The problem at this site on the minor capsid protein is its mixed chemistry. Exposed strands and their flanking loops place hydrophobic side chains beside acids and amides, so a binder has to cover the greasy patches without leaving buried polar groups unpaired.

The target sequence: MDTKQLDLDDRLADFFDKETGGTIMLGHMPENGQVSLLQDPGSAPTGAPYFNGNEPMSMQYEVLCSTQDYLTARQLLSPIANAISKISGETVQSQNGTFTCDHAEVTGFPFNQLVDTSGKMFWITNFIVYIDLIREE

The starting nanobody: ELQLVESGGGLVQAGGSLTVSCAASGFTHDFTLEGWSRQAPGKERELVAAILRSGFAIYADTVKGRFTISRDNAKNTLYLQMNSLKPEDTAMYYCAKSVIRDGIAKYYWGQGTQVTVSG

Co-folded model of the target and the binder:
Amino acid sequence: MDTKQLDLDDRLADFFDKETGGTIMLGHMPENGQVSLLQDPGSAPTGAPYFNGNEPMSMQYEVLCSTQDYLTARQLLSPIANAISKISGETVQSQNGTFTCDHAEVTGFPFNQLVDTSGKMFWITNFIVYIDLIREE
Amino acid sequence: ELQLVESGGGLVQAGGSLTVSCAASGFTHDFTLEGWSRQAPGKERELVAAILRSGFAIYADTVKGRFTISRDNAKNTLYLQMNSLKPEDTAMYYCAKSVIRDGIAKYYWGQGTQVTVSG
Repeated sequence: MDTKQLDLDDRLADFFDKETGGTIMLGHMPENGQVSLLQDPGSAPTGAPYFNGNEPMSMQYEVLCSTQDYLTARQLLSPIANAISKISGETVQSQNGTFTCDHAEVTGFPFNQLVDTSGKMFWITNFIVYIDLIREE
Repeated sequence: ELQLVESGGGLVQAGGSLTVSCAASGFTHDFTLEGWSRQAPGKERELVAAILRSGFAIYADTVKGRFTISRDNAKNTLYLQMNSLKPEDTAMYYCAKSVIRDGIAKYYWGQGTQVTVSG
């Protein structure tokens, strides 16, 4: 039996779009004033598989914001941080039955690490989403 | 304790190539950000390149197409390959890496390695 593709990335992007009123880019460099959602490697089980074969997982993500204005960066990232705190099984639901969401937590605060000579800034926030991965066995 | 040591800097003719590297030693290998910044005399430190935990690479517009950032996680080493070097690339090049501690990104910087481009 072919395994359905995990749709968590798409559901997170839909949720962030709804919460921020913007368009979140998946896997792309953000244009100025935009925000991208990127999946990190290192997703891992958080415990043993359940009796029914489902598996608790931590899924690692980062949000990358590009802007030339410090105040604008703070205004873009605050709604994202608030949205992360609202991630749950009620707000983020699989459309193909591949996962159930539990919650998320920020693991790295937004920071201005990268300023190029044009004054462009990149801001990064790291977070983890905890899910149960649903296996069709 | 995490320590970052840059190497590979030196004097090179314009149009030439140079690779700088940054070796990390200490207790952590799970960096959320690894990158290179540079500072010329009398100028502010500026981004050159960064590689995110996702593997996504960011370059300053002034080096895009000429510089390549890469990492070797087995050797815990970050690299910057610099091609088609110009006199304006002359600067002290600094390695920076971040880790998450107690929900906060903490930055570590190396001592820097001098790159001088003549001609």

All structures and effects on binding were computed by a model, not measured. Numbering is sequential along each chain, with no antibody scheme. Each variant was built on and compared with the reference, meaning the best design up to that point.

The first variant changed Ser54 to Gly in the binder's CDR2. The serine had rested against target Leu38 and made a backbone hydrogen bond to Asp40. Predicted binding was reduced, and the model could not place the variant reliably. Glycine may have made this turn too flexible.

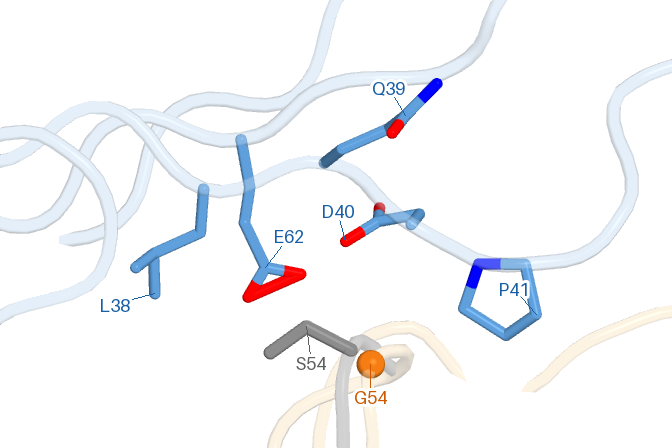
Ser54 to Gly overlaid on the reference pose, with the old side chain gray, the new residue orange, and target residues including Leu38, Asp40 and Glu62 blue. Only one of the repeated predictions is pictured each time, with dashes for its possible hydrogen bonds; the text counts only contacts that most of the models share.

Next door, binder Arg53 was changed to Gln. The arginine had contacted target Asp40 and hydrogen-bonded to Gln60. The change was expected to reduce affinity. No dependable pose emerged, but glutamine is shorter and neutral, and plausibly a poorer partner for this acidic patch.

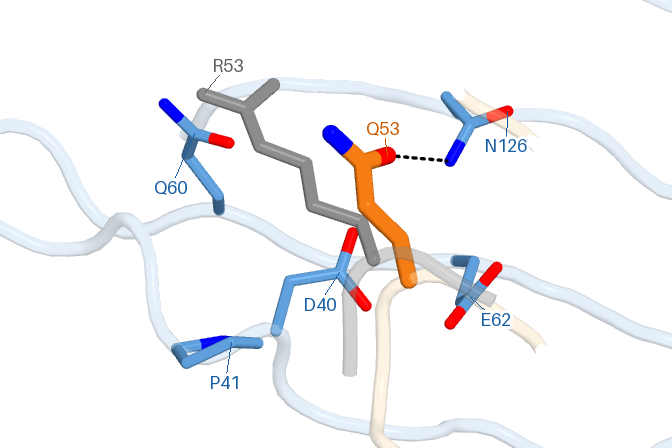
Arg53 to Gln, near target Asp40, Gln60 and Glu62.

Arg53 to Tyr replaced the same partner of target Asp40 and Gln60 with an aromatic ring. Predicted binding was again reduced, so the starting design remained the reference. The binding geometry was uncertain, though the result suggested that bulk and a hydroxyl could not stand in for arginine.

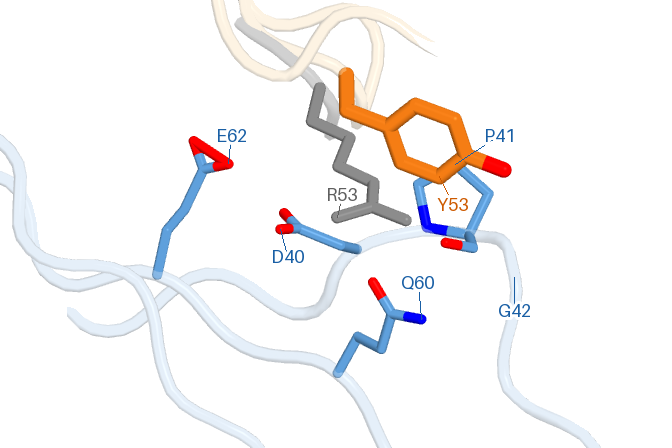
Arg53 to Tyr overlaid on the reference pose, near target Asp40, Gln60 and Glu62.

Further along CDR2, Phe56 was changed to Met. Its ring had lain against target His28, Met29 and Leu38. Predicted binding improved, and this became the reference. Methionine kept all three neighbours, perhaps fitting them more easily than a rigid ring. Elsewhere, binder Gly103 gained a main-chain hydrogen bond with target Phe109, while binder Ile100 lost touch with target Thr107.

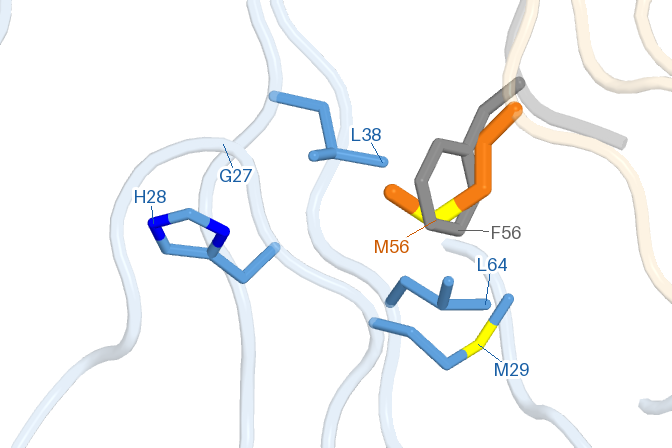
Phe56 to Met, beside target His28, Met29 and Leu38.

In CDR3, Ile100, which still contacted target Gly108, was changed to Asn. Predicted binding was essentially unchanged, and isoleucine stayed. The asparagine leaned on target Thr107 instead, and binder Tyr107 gained a hydrogen bond to target Asn112. Position 100 apparently did not need to be hydrophobic.

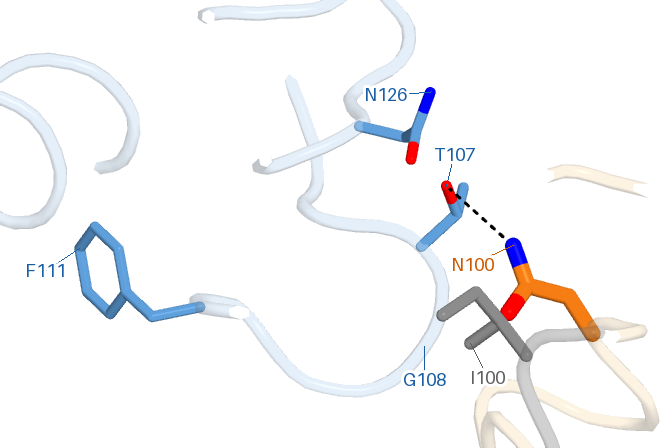
Ile100 to Asn, near target Thr107 and Gly108.

The following variant combined Ala50 to Tyr in CDR2 with Ile100 to Gln. In the reference, the alanine had no consistent contact and the isoleucine touched target Gly108. The pair was expected to enhance affinity, and both were carried forward. Tyr50 reached target Leu114, while Gln100 stayed against Gly108. Covering a leucine with a ring is a plausible gain, but neither change was tested alone.

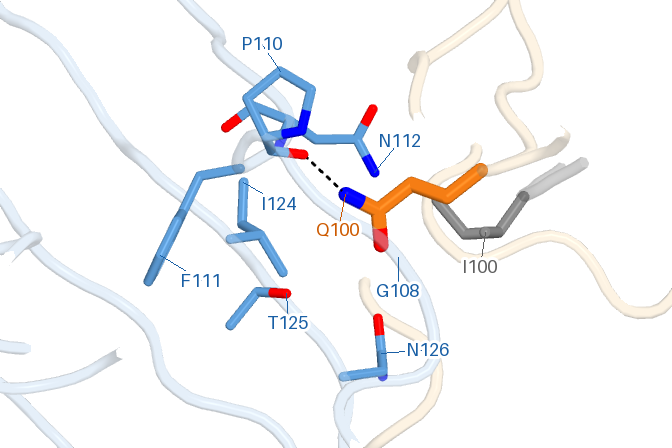
Ile100 to Gln, near target Gly108, Pro110 and Asn112.

Tyr107 to Asn altered a CDR3 residue that by then only grazed target Asn112 and Gln113. Predicted binding was greatly reduced, and no trustworthy pose was found. Such light contacts did not explain the loss; the ring may have been supporting the binder's own loop.

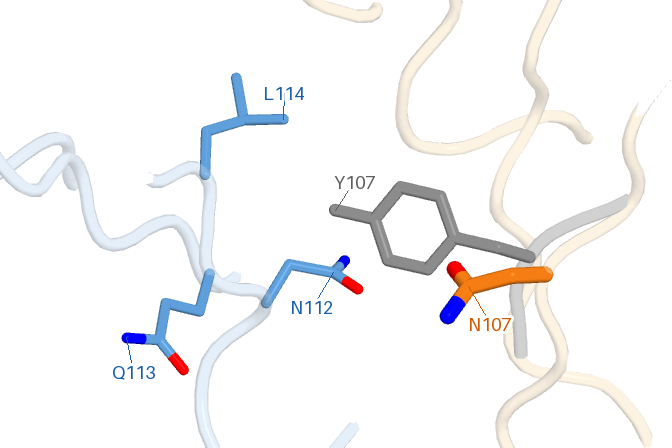
Tyr107 to Asn overlaid on the reference pose, near target Asn112, Gln113 and Leu114.

Back in CDR2, Leu52 was changed to Trp. The leucine had nestled among target Glu62, Leu64 and Ile124. Expected affinity was sharply reduced, and the model could not settle on a complex. Tryptophan was probably too large for this spot on the strands.

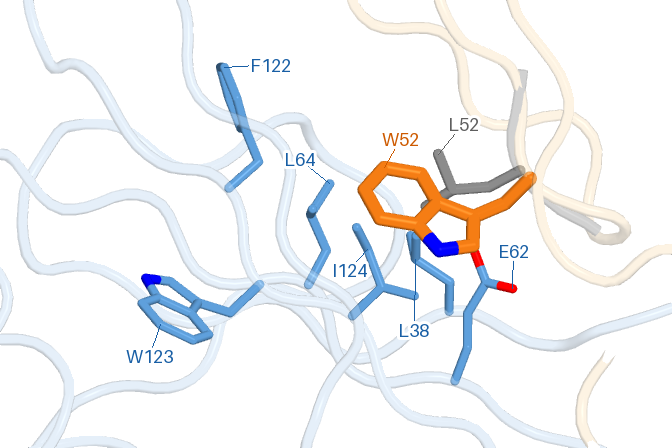
Leu52 to Trp overlaid on the reference pose, near target Glu62, Leu64 and Ile124.

Met56 to Leu revisited the binder residue facing target His28, Met29 and Leu38. This left predicted binding about the same, and methionine was retained. Leucine kept only the Met29 contact, suggesting that a medium-sized, nonaromatic hydrophobe mattered more than touching every neighbour.

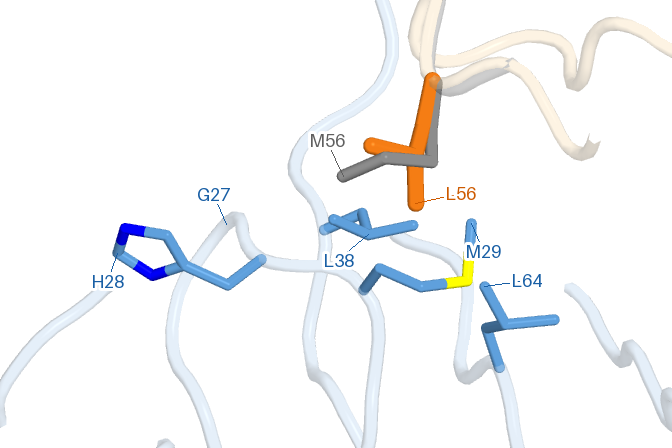
Met56 to Leu, beside target His28, Met29 and Leu38.

Ser98 in CDR3, in marginal contact with target Asn112, was changed to Arg. The variant had reduced predicted binding and was set aside. Arginine did reach target Phe111, but accommodating a long, charged side chain may have cost more than that contact returned.

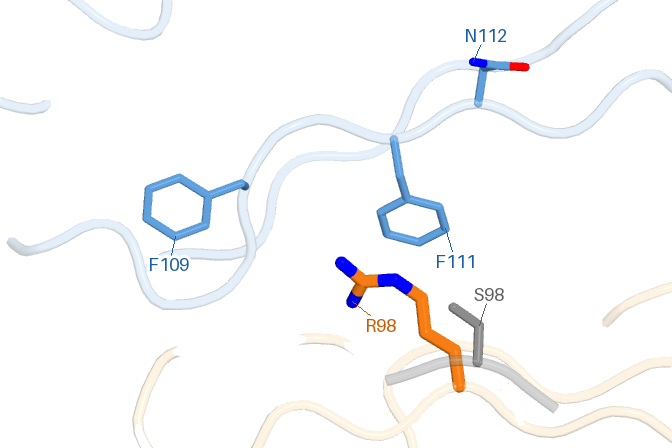
Ser98 to Arg, near target Phe109, Phe111 and Asn112.

Binder Tyr50, whose ring covered target Leu114, was then changed to Asp. This was expected to reduce affinity severely. No reliable pose was obtained, but a short carboxylate would be a poor match for leucine, offering little nonpolar surface and being costly to strip of water.

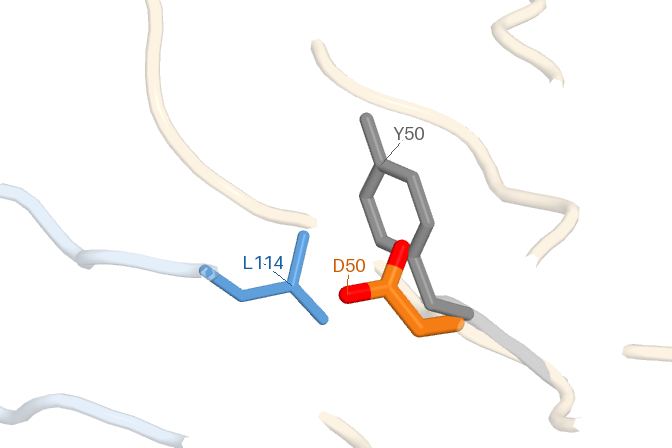
Tyr50 to Asp overlaid on the reference pose, beside target Leu114.

Ile104 to Gln changed a CDR3 residue that just brushed target Phe109. Predicted binding improved, giving a new reference. The glutamine only skimmed target Phe109 and Pro110. Meanwhile binder Leu33 gained contact with target Asn112, and binder Arg53 stopped resting on target Asp40. The local contacts offered no clear explanation, although a polar residue may suit a position at the rim.

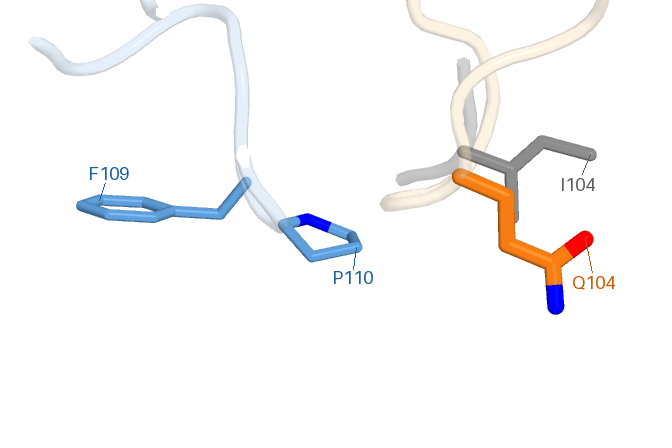
Ile104 to Gln, near target Phe109 and Pro110.

Leu33 to Tyr in CDR1 came together with Ser98 to Thr. The leucine had contacted target Asn112 and Leu114, and the serine now hydrogen-bonded to Asn112. Predicted binding was strongly reduced, and neither was kept. Tyr33 lay against target Gln113, Leu114 and Ile124 and bonded to the Gln113 backbone, while Thr98 hardly reached Asn112. Hydrogen bonds from binder Arg53 to target Glu62 and binder Gln100 to target Pro110 disappeared. The added bulk may have shifted the whole binder, with either change or both responsible.

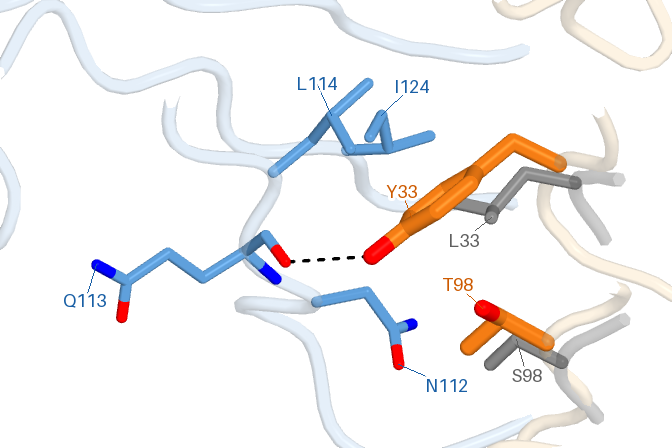
Leu33 to Tyr and Ser98 to Thr, near target Asn112, Gln113, Leu114 and Ile124.

Binder Arg53 was next changed to Gly. In this reference it hydrogen-bonded to target Gln60 and had a backbone hydrogen bond to Glu62. A large reduction in affinity was predicted. Glycine made only glancing contact with target Asp40, Pro41 and Glu62, and although binder Ser54 picked up a backbone bond to Glu62, the Leu33 contact with target Asn112 and the Gln100 bond to target Pro110 were lost. As with glutamine and tyrosine, arginine's combination of reach and charge seemed to be what was missing.

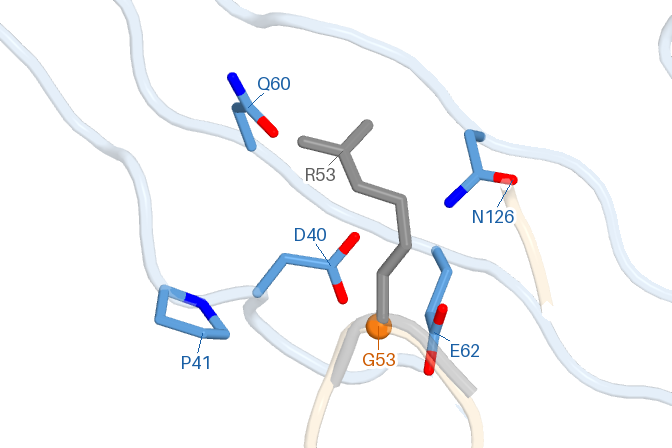
Arg53 to Gly, near target Asp40, Pro41, Gln60 and Glu62.

Another variant paired Tyr50 to Ala with Gln100 to Asn. The tyrosine had covered target Leu114, while the glutamine touched target Gly108 and bonded to the Pro110 backbone. Together the changes greatly reduced predicted binding. Ala50 scarcely met Leu114, and Asn100 kept Gly108 but bonded to target Asn112 instead. The shorter side chains probably fell short of their former partners, though their effects could not be separated.

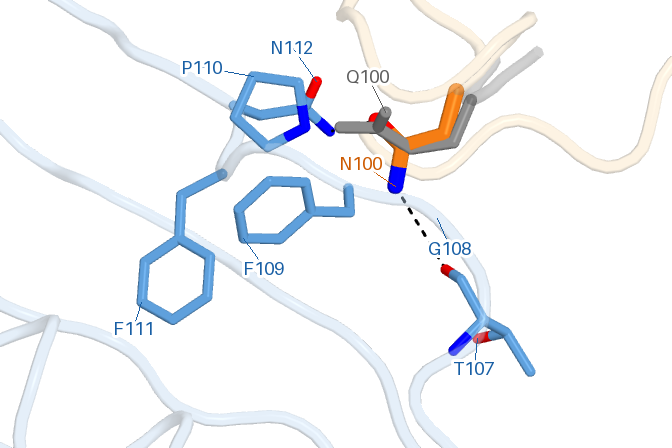
Gln100 to Asn, near target Gly108, Pro110 and Asn112.

Met56 to Tyr was combined with Ala57 to Leu in CDR2. The methionine had sat against target His28, Met29 and Leu38, and the alanine lightly touched Met29. Predicted binding was reduced, so the reference stood. Tyr56 traded His28 for target Gly27, hydrogen-bonding to its backbone, and Leu57 remained peripheral. New framework hydrogen bonds, from Glu46 to target Thr117 and Leu47 to target Val115, did not compensate. This fitted the idea that rings suit position 56 less well, but Leu57 could also have contributed.

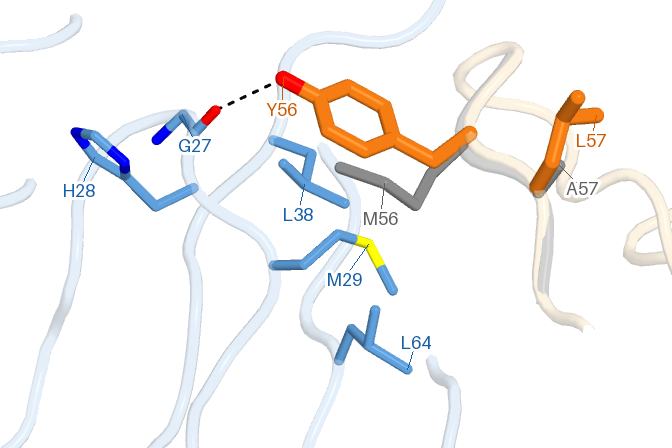
Met56 to Tyr and Ala57 to Leu, near target Gly27, His28, Met29 and Leu38.

The best design overall carried Ala50 to Tyr, Phe56 to Met, Ile100 to Gln and Ile104 to Gln. Its predicted binding was greatly improved over the start, with moderate confidence in the modelled interface.

The final sequence: ELQLVESGGGLVQAGGSLTVSCAASGFTHDFTLEGWSRQAPGKERELVAYILRSGMAIYADTVKGRFTISRDNAKNTLYLQMNSLKPEDTAMYYCAKSVQRDGQAKYYWGQGTQVTVSG

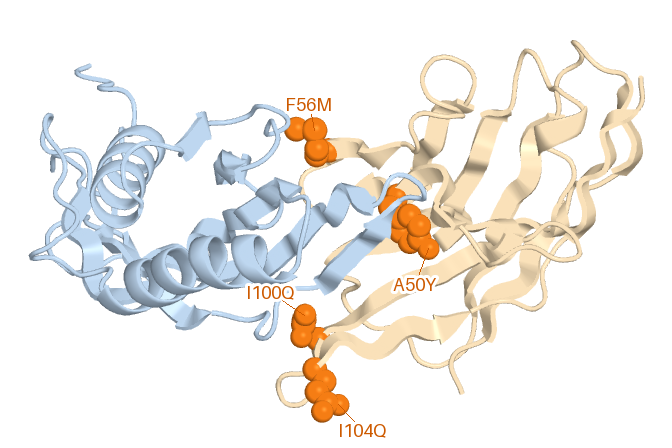
The final complex, with the target pale blue, the binder pale orange, and side chains that differ from the start as orange spheres.

For this target, the predictions favored a CDR2 with carefully sized hydrophobes: Tyr50 over target Leu114, Leu52 against Leu64 and Ile124, and methionine or leucine at 56 beside Met29. Binder Leu33, Leu47 and Ile58 extended that cover across target Leu114 and Phe122. Around it they favored polar partners, with Arg53 and Ser54 facing target Asp40, Gln60 and Glu62, a small Ser98 at target Asn112, and Gln100 reaching the target Pro110 backbone. Binder Gln104 and Tyr107 were also preferred despite little direct contact.

The predictions argued against glycine at binder positions 53 or 54, losing the arginine at 53, an acid at 50, and bulky replacements at 52, 98 and probably 56. New contacts alone were a poor guide, since several variants gained them and still had lower predicted affinity.